# Design review: an antibody Fv against a bacterial DUF721 domain-containing protein

Target, DUF721 domain-containing protein (residues unprefixed): MSSDKNINPLNQLVEQFAASRGLTELYILGEIQYYWEDLLGKAFAKQVQAIRLKDKKLYLTTQSASHRMELEIRKNEIKDLINAKIGKGIVVSEVVIR

Starting Fv (heavy chain H:, light chain L:, each numbered sequentially): VH: QVQLVQSGAEVRKPGASVKVSCKASGDTFTNYAVSWVRQAPGQGLEWMGSIITELGMPAYAQKFQGRVTITADESTSTAYMELSSLRSEDTAIYYCARFVLGRPKKISWGKGTLVTVSS VL: DIQMTQSPSTLSASIGDRVTITCRASEGIDNRLAWYQQKPGKAPKLLIYKASKLQSGAPSRFSGSGSGTDFTLTISSLQPDDFATYYCQQRDLIFITFGGGTKLEIK

A model of the two together, with the target as the first chain:
């Protein structure tokens, strides 16, 4: 079966695991991390890390006070970029900054 | 950054089983998996299976399905690989590798465990 | 099942040579390919990830290219430290396939 972009990496393997909430969250987090630089640009992506996805809450961390402030301003933009890129409906409903 | 410490060398007879451990230290979070990769003398790298440690969910290469069992103990940050019904061609160095699912540059390798299967 | 076909299996070259190693996937894998270097008695060492991105600490004479099914590792000017075995690797979530390896030897 030729798969679309939305299901290419999840074909037969994921049919066994697709019902697992935890596996789905780890898979989506992995896709977010994989495209992180593409989504946010090289400089910003180096300073901010996506560390967990749970109950549609994406947890981000940074060691930089200026990037923490920028994250607060950009939370909804980042959420919208991720949901558009992943293409499986709403996968992130809230960005939480740690 | 993550250091992986593998259990020591093993010698076994054909038909026996072996269990190799891989303990991670020095890392605190992110979505991890541990893979087991073996290398027979003079041969290439051969993936045996992986486990998503947080979920305890393994996946196995078809060649090893039925003979390999991969488990993880989150409380000790240790993954295990058990290979049963050993044959002489199972003589190899067994590596563990720990990686972050979405960060392909984030990978650490153990030093390997020599398993020798001989009559 | 994704198959990775790596060539050549053995390559003899001299210091200063430009070396090219290829890897072909049985189906499209985008840029989800890594290149590893392995020296005798040592664990594999990541050189290239995402097909073309150089790992921290890897020498700049290493470069990777390709997307889809055809991938290339290039060493622009071979150095003594580069004599090793090289493997391509694809990964889909936790499923991994290695190429058969290329042993790079001194001519």
């Amino acid at each position: 079966m030729s798969s679309d972009k939305n299901i290419n990496p999840l074909n037969q393997l994921v049919e066994q695991f697709a019902a697992s909430r935890g596996l789905t969250e780890l898979y989506i987090l992995g896709e977010i991390q994989y495209y992180w630089e593409d989504l946010l640009g090289k400089a910003f992506a180096k300073q901010v890390q996506a560390i967990r996805l749970k109950d549609k809450k994406l947890y981000l961390t940074t060691q930089s006070a200026s990037h923490r402030m920028e994250l607060e301003i950009r939370k909804n933009e980042i959420k919208d970029l991720i949901n558009a890129k992943i293409g499986k409906g709403i996968v992130v409903s809230e960005v939480v900054i740690r | 950054q993550v250091q992986l410490v593998q259990s020591g060398a093993e010698v076994r007879k054909p038909g026996a089983s072996v269990k190799v451990s891989c303990k991670a230290s020095g890392d605190t979070f992110t979505n991890y998996a541990v893979s087991w990769v073996r290398q027979a003398p003079g041969q290439g790298l051969e993936w045996m299976g992986s486990i998503i440690t947080e979920l305890g969910m393994p996946a196995y290469a078809q060649k090893f399905q039925g003979r390999v069992t991969i488990t993880a103990d989150e409380s000790t940050s240790t993954a295990y690989m058990e290979l049963s019904s050993l044959r002489s061609e199972d003589t190899a160095i067994y590596y563990c590798a720990r990686f972050v699912l979405g960060r392909p540059k984030k990978i650490s390798w153990g030093k390997g465990t020599l398993v020798t299967v001989s009559s | 099942d994704i198959q990775m076909t790596q060539s050549p299996s053995t390559l003899s070259a001299s210091i200063g040579d430009r070396v090219t190693i290829t890897c072909r996937a049985s189906e499209g894998i985008d840029n989800r390919l890594a290149w590893y270097q392995q020296k005798p008695g040592k664990a594999p060492k990541l050189l290239i990830y995402k097909a073309s991105k150089l790992q921290s600490g890897a020498p700049s004479r290493f470069s990777g290219s390709g997307s889809g099914t055809d991938f290339t590792l290039t060493i622009s000017s071979l150095q003594p430290d580069d004599f090793a075995t090289y493997y391509c690797q694809q990964r889909d979530l936790i499923f991994i396939t290695f190429g058969g390896g290329t042993k790079l030897e001194i001519k």

All structures and binding effects described here were predicted by computation, not measured.

## Variant 1

Following H:T28I and L:D92Y, the Fv was predicted to bind more strongly, and it became the parent sequence. H:I28 packed against I51, where threonine had made no steady contact. L:Y92 traded aspartate's contact with P9 for L10, N11 and V14, hydrogen-bonding to N11. Added nonpolar contact plausibly helped, but the pose also shifted, and neither mutation was isolated.

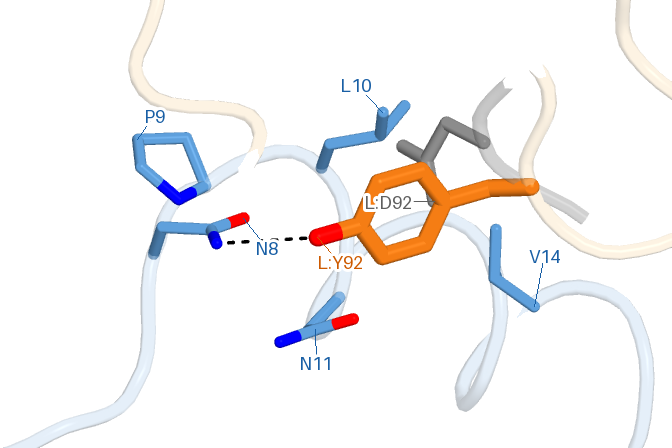
L:D92Y near P9, L10, N11 and V14, with the old side chain gray, the new one orange and target residues blue. In every panel, a dashed line is a polar contact in that particular model; the text counts only contacts that most of the models share.

## Variant 2

As a variant of the parent sequence, H:P104A with L:E27P was a far weaker predicted binder and was dropped. Alanine lost the packing of the H:P104 ring against Y34, while L:P27 settled against P9, which glutamate had only grazed. H:I28 and H:F29 also left I51, so losses at two separate patches probably contributed.

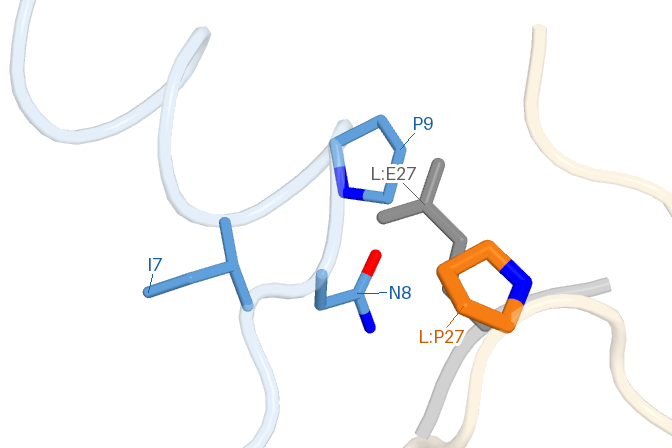
L:E27P beside I7, N8 and P9, with the old binder laid onto the new pose.

## Variant 3

With L:I29Q and L:K50F, the modelled interface was far worse than that of the parent sequence, which was kept. L:I29 had packed against L10, and L:K50 had lain against Y34 and hydrogen-bonded to its backbone. Phenylalanine's side chain cannot donate that bond, and glutamine is a polar partner for leucine, but no reliable pose emerged to check either explanation.

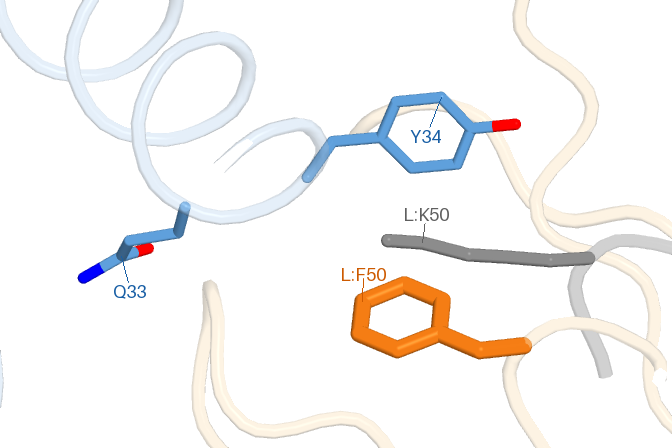
L:K50F with target residues Q33 and Y34.

## Variant 4

Following L:R32I and L:Y92V, predicted binding was far weaker, and both were discarded. L:R32 had formed a salt bridge with E31 and rested against Y34, while L:Y92 had covered L10, N11 and V14. The variant could not be placed with confidence, but its shorter nonpolar side chains presumably sacrificed both charge pairing and reach.

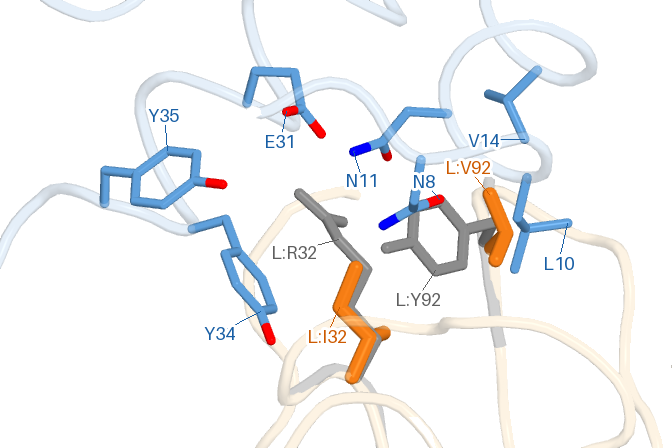
L:Y92V and L:R32I laid onto the earlier pose, near L10, N11, V14, E31 and Y34.

## Variant 5

The variant carrying H:G102L and L:R32M was a much weaker predicted binder and was set aside. The H:G102 backbone had hydrogen-bonded to Q33 and Y34, a close approach that may leave no room for leucine. Methionine removed the charge paired with E31. Without a dependable pose, either remained a possible cause.

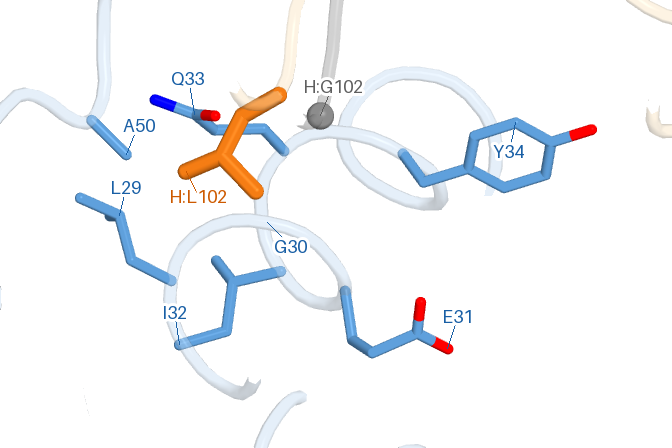
H:G102L laid onto the earlier pose, among G30, E31, Q33 and Y34.

## Variant 6

For H:M57T, H:R103L, L:Y92S and L:L93G together, the computed interface was better than that of the parent sequence, and all four were carried forward. H:T57 gave up methionine's contacts with R21 and L23. H:L103 stayed against Q33 without arginine's hydrogen bond to Q49. L:S92 exchanged the tyrosine contacts for a hydrogen bond to Q12, and L:G93 left V14 and F17.

Elsewhere, H:T30 gained a backbone-to-backbone hydrogen bond with I51, H:L55 met G22, and H:L101 met Y27. Smaller side chains may have let the loops seat better, though no single mutation could be credited.

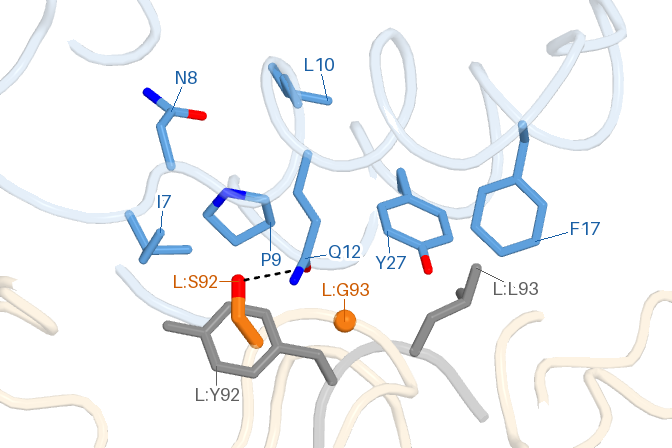
L:Y92S and L:L93G near P9, Q12, F17 and Y27.

## Variant 7

Following H:T57R, H:V100P, L:G28S and L:D30E, the Fv was expected to bind far more weakly, and the parent sequence stood. L:S28 lost glycine's backbone hydrogen bond with I7, and L:E30 lost the contact with N6. H:R57 merely brushed A19, while H:P100 lost a marginal contact with Q33. The pose shifted and CDR-H1 lost packing against Q49 and I51, suggesting that both chains had loosened their hold.

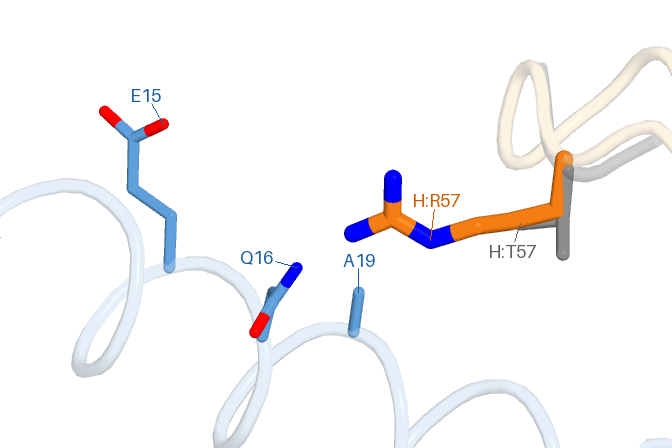
H:T57R near E15, Q16 and A19, with the old binder laid onto the new pose.

## Variant 8

As a variant of the parent sequence, H:I28T with L:S92D was a weaker predicted binder and was not kept. Both restored starting residues. Threonine only skimmed I51, and aspartate lost the hydrogen bond to Q12. Light-chain contacts with I7 and P9 also disappeared. A nonpolar partner for I51 and a neutral one for Q12 appeared preferable, though their effects were not separated.

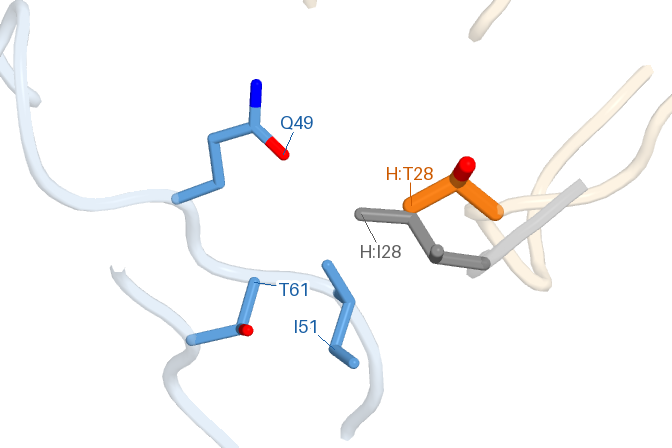
H:I28T beside Q49, I51 and T61.

## Variant 9

With L:I29Y, L:N31I, L:K50N and L:F95N, the predicted interface was far worse, and the set was rejected. L:N31 and L:K50 had both hydrogen-bonded to Y34, L:F95 had packed against Q12, Q16 and F17, and L:I29 had made only marginal contact. No trustworthy pose resulted, possibly because the Y34 bonds and the aromatic packing were disturbed together.

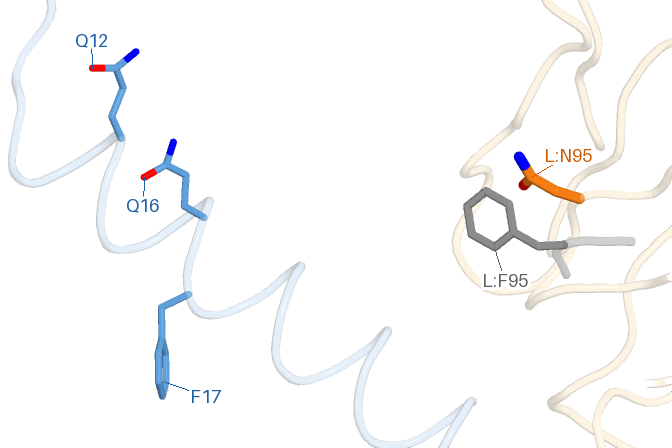
L:F95N with Q12, Q16 and F17.

## Variant 10

Following H:T30D and H:V100I, the Fv was predicted to bind about as strongly as before, so the parent sequence stayed. H:D30 kept the backbone pairing with I51 and added a salt bridge to R52, but lost threonine's additional hydrogen bond to the I51 backbone. These changes may have cancelled out. H:I100, like valine, hardly reached Q33.

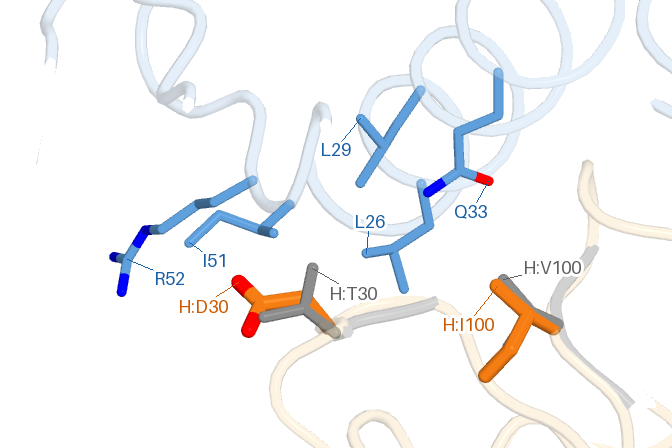
H:T30D and H:V100I with L26, L29, Q33, I51 and R52.

## Variant 11

The combination of H:L55T, L:D30F, L:N31I and L:G93V was a far weaker predicted binder and was discarded. It adopted a different pose, with L:F30 against Y35, L39 and K85, L:I31 against Y35 and D38, and L:V93 against Y27. These contacts apparently did not make up for the L:N31 hydrogen bonds to Y34, the L:D30 contact with N6, or the packing of H:L55 against G22, L23 and L26.

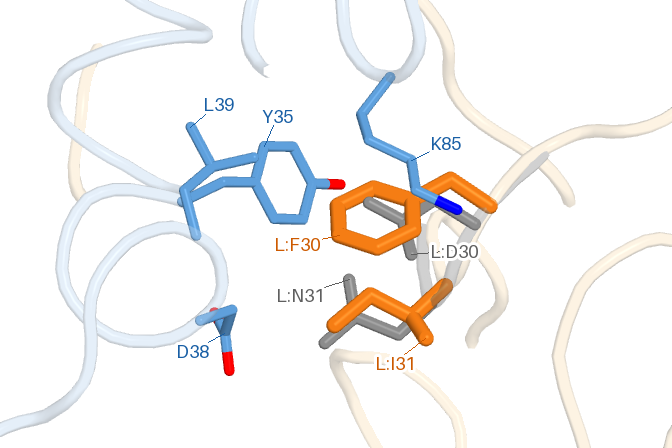
L:D30F and L:N31I near Y35, D38, L39 and K85, with the old binder laid onto the new pose.

## Variant 12

For H:I28V, H:L55P, H:P58L and L:I94L, the modelled interface was much worse than that of the parent sequence, which was retained. H:V28 still packed against I51, but H:P55 only grazed L26, and neither H:L58 nor L:L94 kept contact with F17. The pose shifted and contacts with I7 were lost. Poorer coverage of the nonpolar surface around F17, L23 and L26 was a plausible cause.

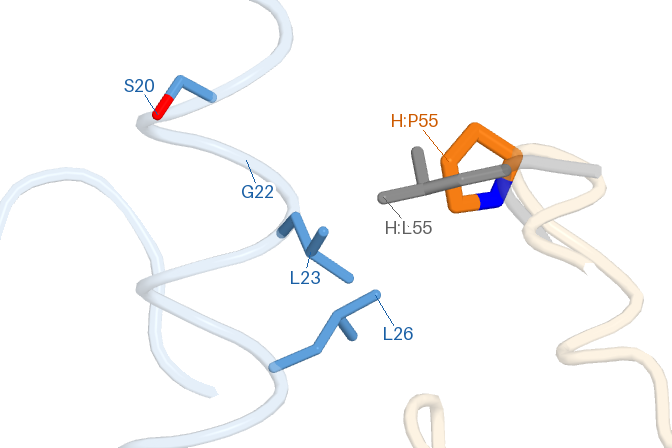
H:L55P beside S20, G22, L23 and L26.

## Variant 13

Following H:F29Y and H:I52L, predicted binding was stronger, and both entered the parent sequence. H:Y29 kept Q49 and I51 and added A50, while H:L52 kept Y27 and added L26. These conservative mutations seemed to extend existing packing, one through an added hydroxyl and the other through different branching, though neither was tested alone.

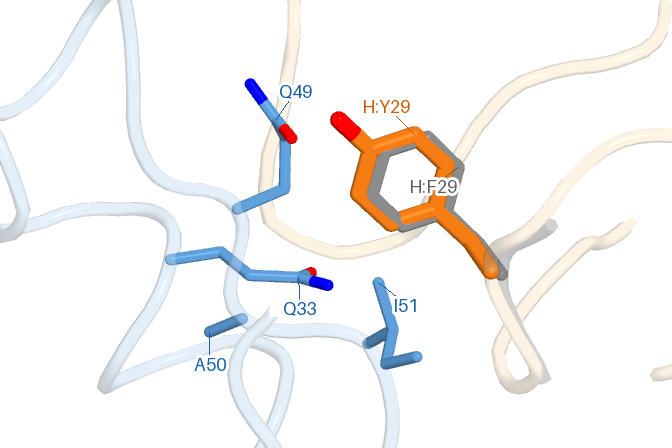
H:F29Y near Q33, Q49, A50 and I51.

## Variant 14

As a variant of the parent sequence, H:L52K with H:T57V was a far weaker predicted binder and was dropped. Lysine lay against L23 and L26 and lost Y27, probably placing a charge in unfavorably nonpolar surroundings. H:T57 had by now come to pack against F17 and L23, whereas valine only brushed L23. The H:Y29 contact with A50 and the L:I94 hydrogen bond to Y27 also went.

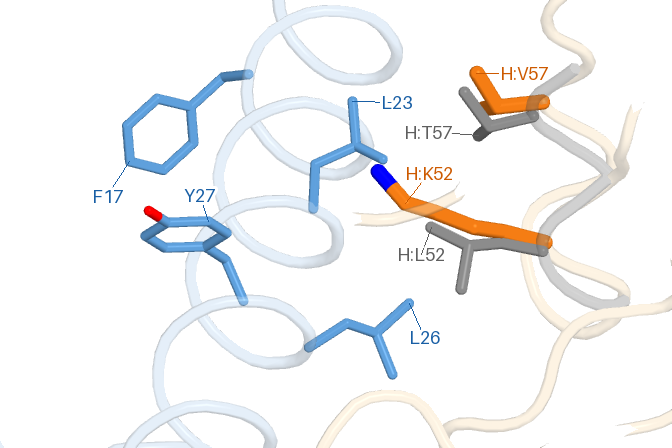
H:L52K and H:T57V among F17, L23, L26 and Y27.

## Variant 15

With H:T30D, H:E54A, H:G56D and H:V100I, the computed interface was better than that of the parent sequence, and all four were adopted. H:D30 again traded a hydrogen bond for the R52 salt bridge, and H:I100 remained marginal. H:A54 lightly touched L26, where glutamate had made no steady contact, and H:D56 made none, like glycine before it.

H:T30D with H:V100I had been neutral in variant 10, so the gain may have involved the other two mutations or the changed parent sequence. The contacts did not explain it.

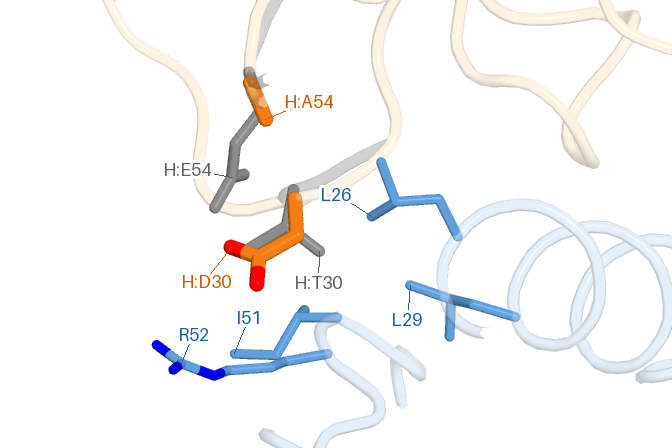
H:T30D and H:E54A with L26, L29, I51 and R52.

## Variant 16

Following H:K105S and L:I94A, the Fv was predicted to bind far more weakly, and neither was kept. Position H:105 had no steady target contact before or after. L:A94 lost the hydrogen bond from its backbone to Y27. Isoleucine may have supported the loop's shape, but this small visible change did not fully explain so large a drop.

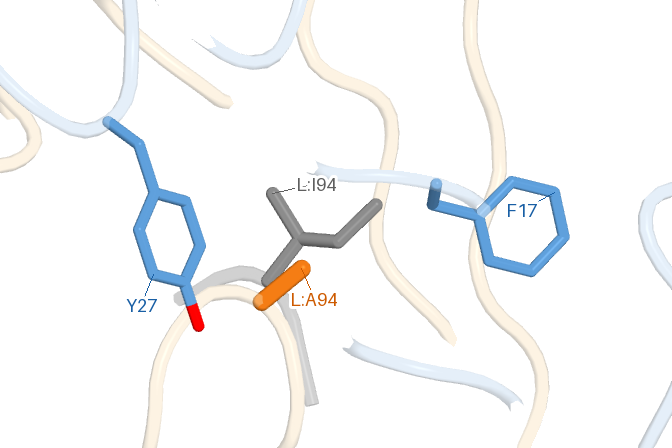
L:I94A beside F17 and Y27.

## Variant 17

The variant with H:I28T, H:Y29F, H:T57V and L:F95K was a weaker predicted binder, leaving the parent sequence unchanged. H:T28 lost I51, H:F29 lost A50, H:V57 lost F17 and L23, and L:K95 lost Q16 and F17. H:L52 also left Y27. The decline was consistent with thinner packing at several sites.

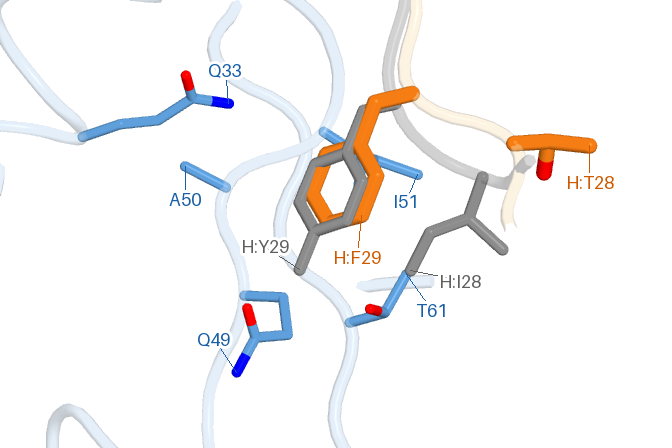
H:Y29F and H:I28T near Q49, A50, I51 and T61.

## The final design and what the target favored

Variant 15 was the best design, with a confidently modelled interface and far better predicted binding than the start. It carried H:T28I, H:F29Y, H:T30D, H:I52L, H:E54A, H:G56D, H:M57T, H:V100I, H:R103L, L:D92S and L:L93G.

Final sequence: VH: QVQLVQSGAEVRKPGASVKVSCKASGDIYDNYAVSWVRQAPGQGLEWMGSILTALDTPAYAQKFQGRVTITADESTSTAYMELSSLRSEDTAIYYCARFILGLPKKISWGKGTLVTVSS VL: DIQMTQSPSTLSASIGDRVTITCRASEGIDNRLAWYQQKPGKAPKLLIYKASKLQSGAPSRFSGSGSGTDFTLTISSLQPDDFATYYCQQRSGIFITFGGGTKLEIK

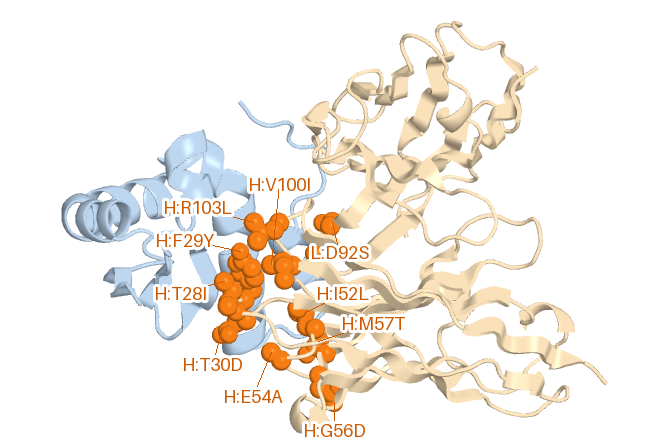
The final complex, with the target pale blue, the binder pale orange and side chains that differ from the start as orange spheres.

Because mutations always came in groups, preferences at single positions remained inferences. Around E31, Q33 and Y34, the predictions favored keeping the original network: glycine at H:102 for close backbone bonding, proline at H:104 for packing, hydrogen-bonding side chains at L:N31 and L:K50, and the positive charge of L:R32. H:N31 also bonded to L26 and Q33 but was never varied.

Along the Q49 to R52 strand, they favored a branched nonpolar residue at H:28, tyrosine at H:29 and backbone pairing at H:30, where a salt bridge brought no clear gain of its own. The surface formed by F17, L23, L26 and Y27 suited leucines at H:52 and H:55, threonine at H:57, isoleucine at L:94 and phenylalanine at L:95. Near the target's N-terminus, L:G28 paired with the I7 backbone and a small, neutral L:S92 bonded to Q12.

The predictions disfavored variants that stripped polar partners from E31 or Y34, put lysine at the packing positions H:52 or L:95, or shortened H:L55 or L:I94.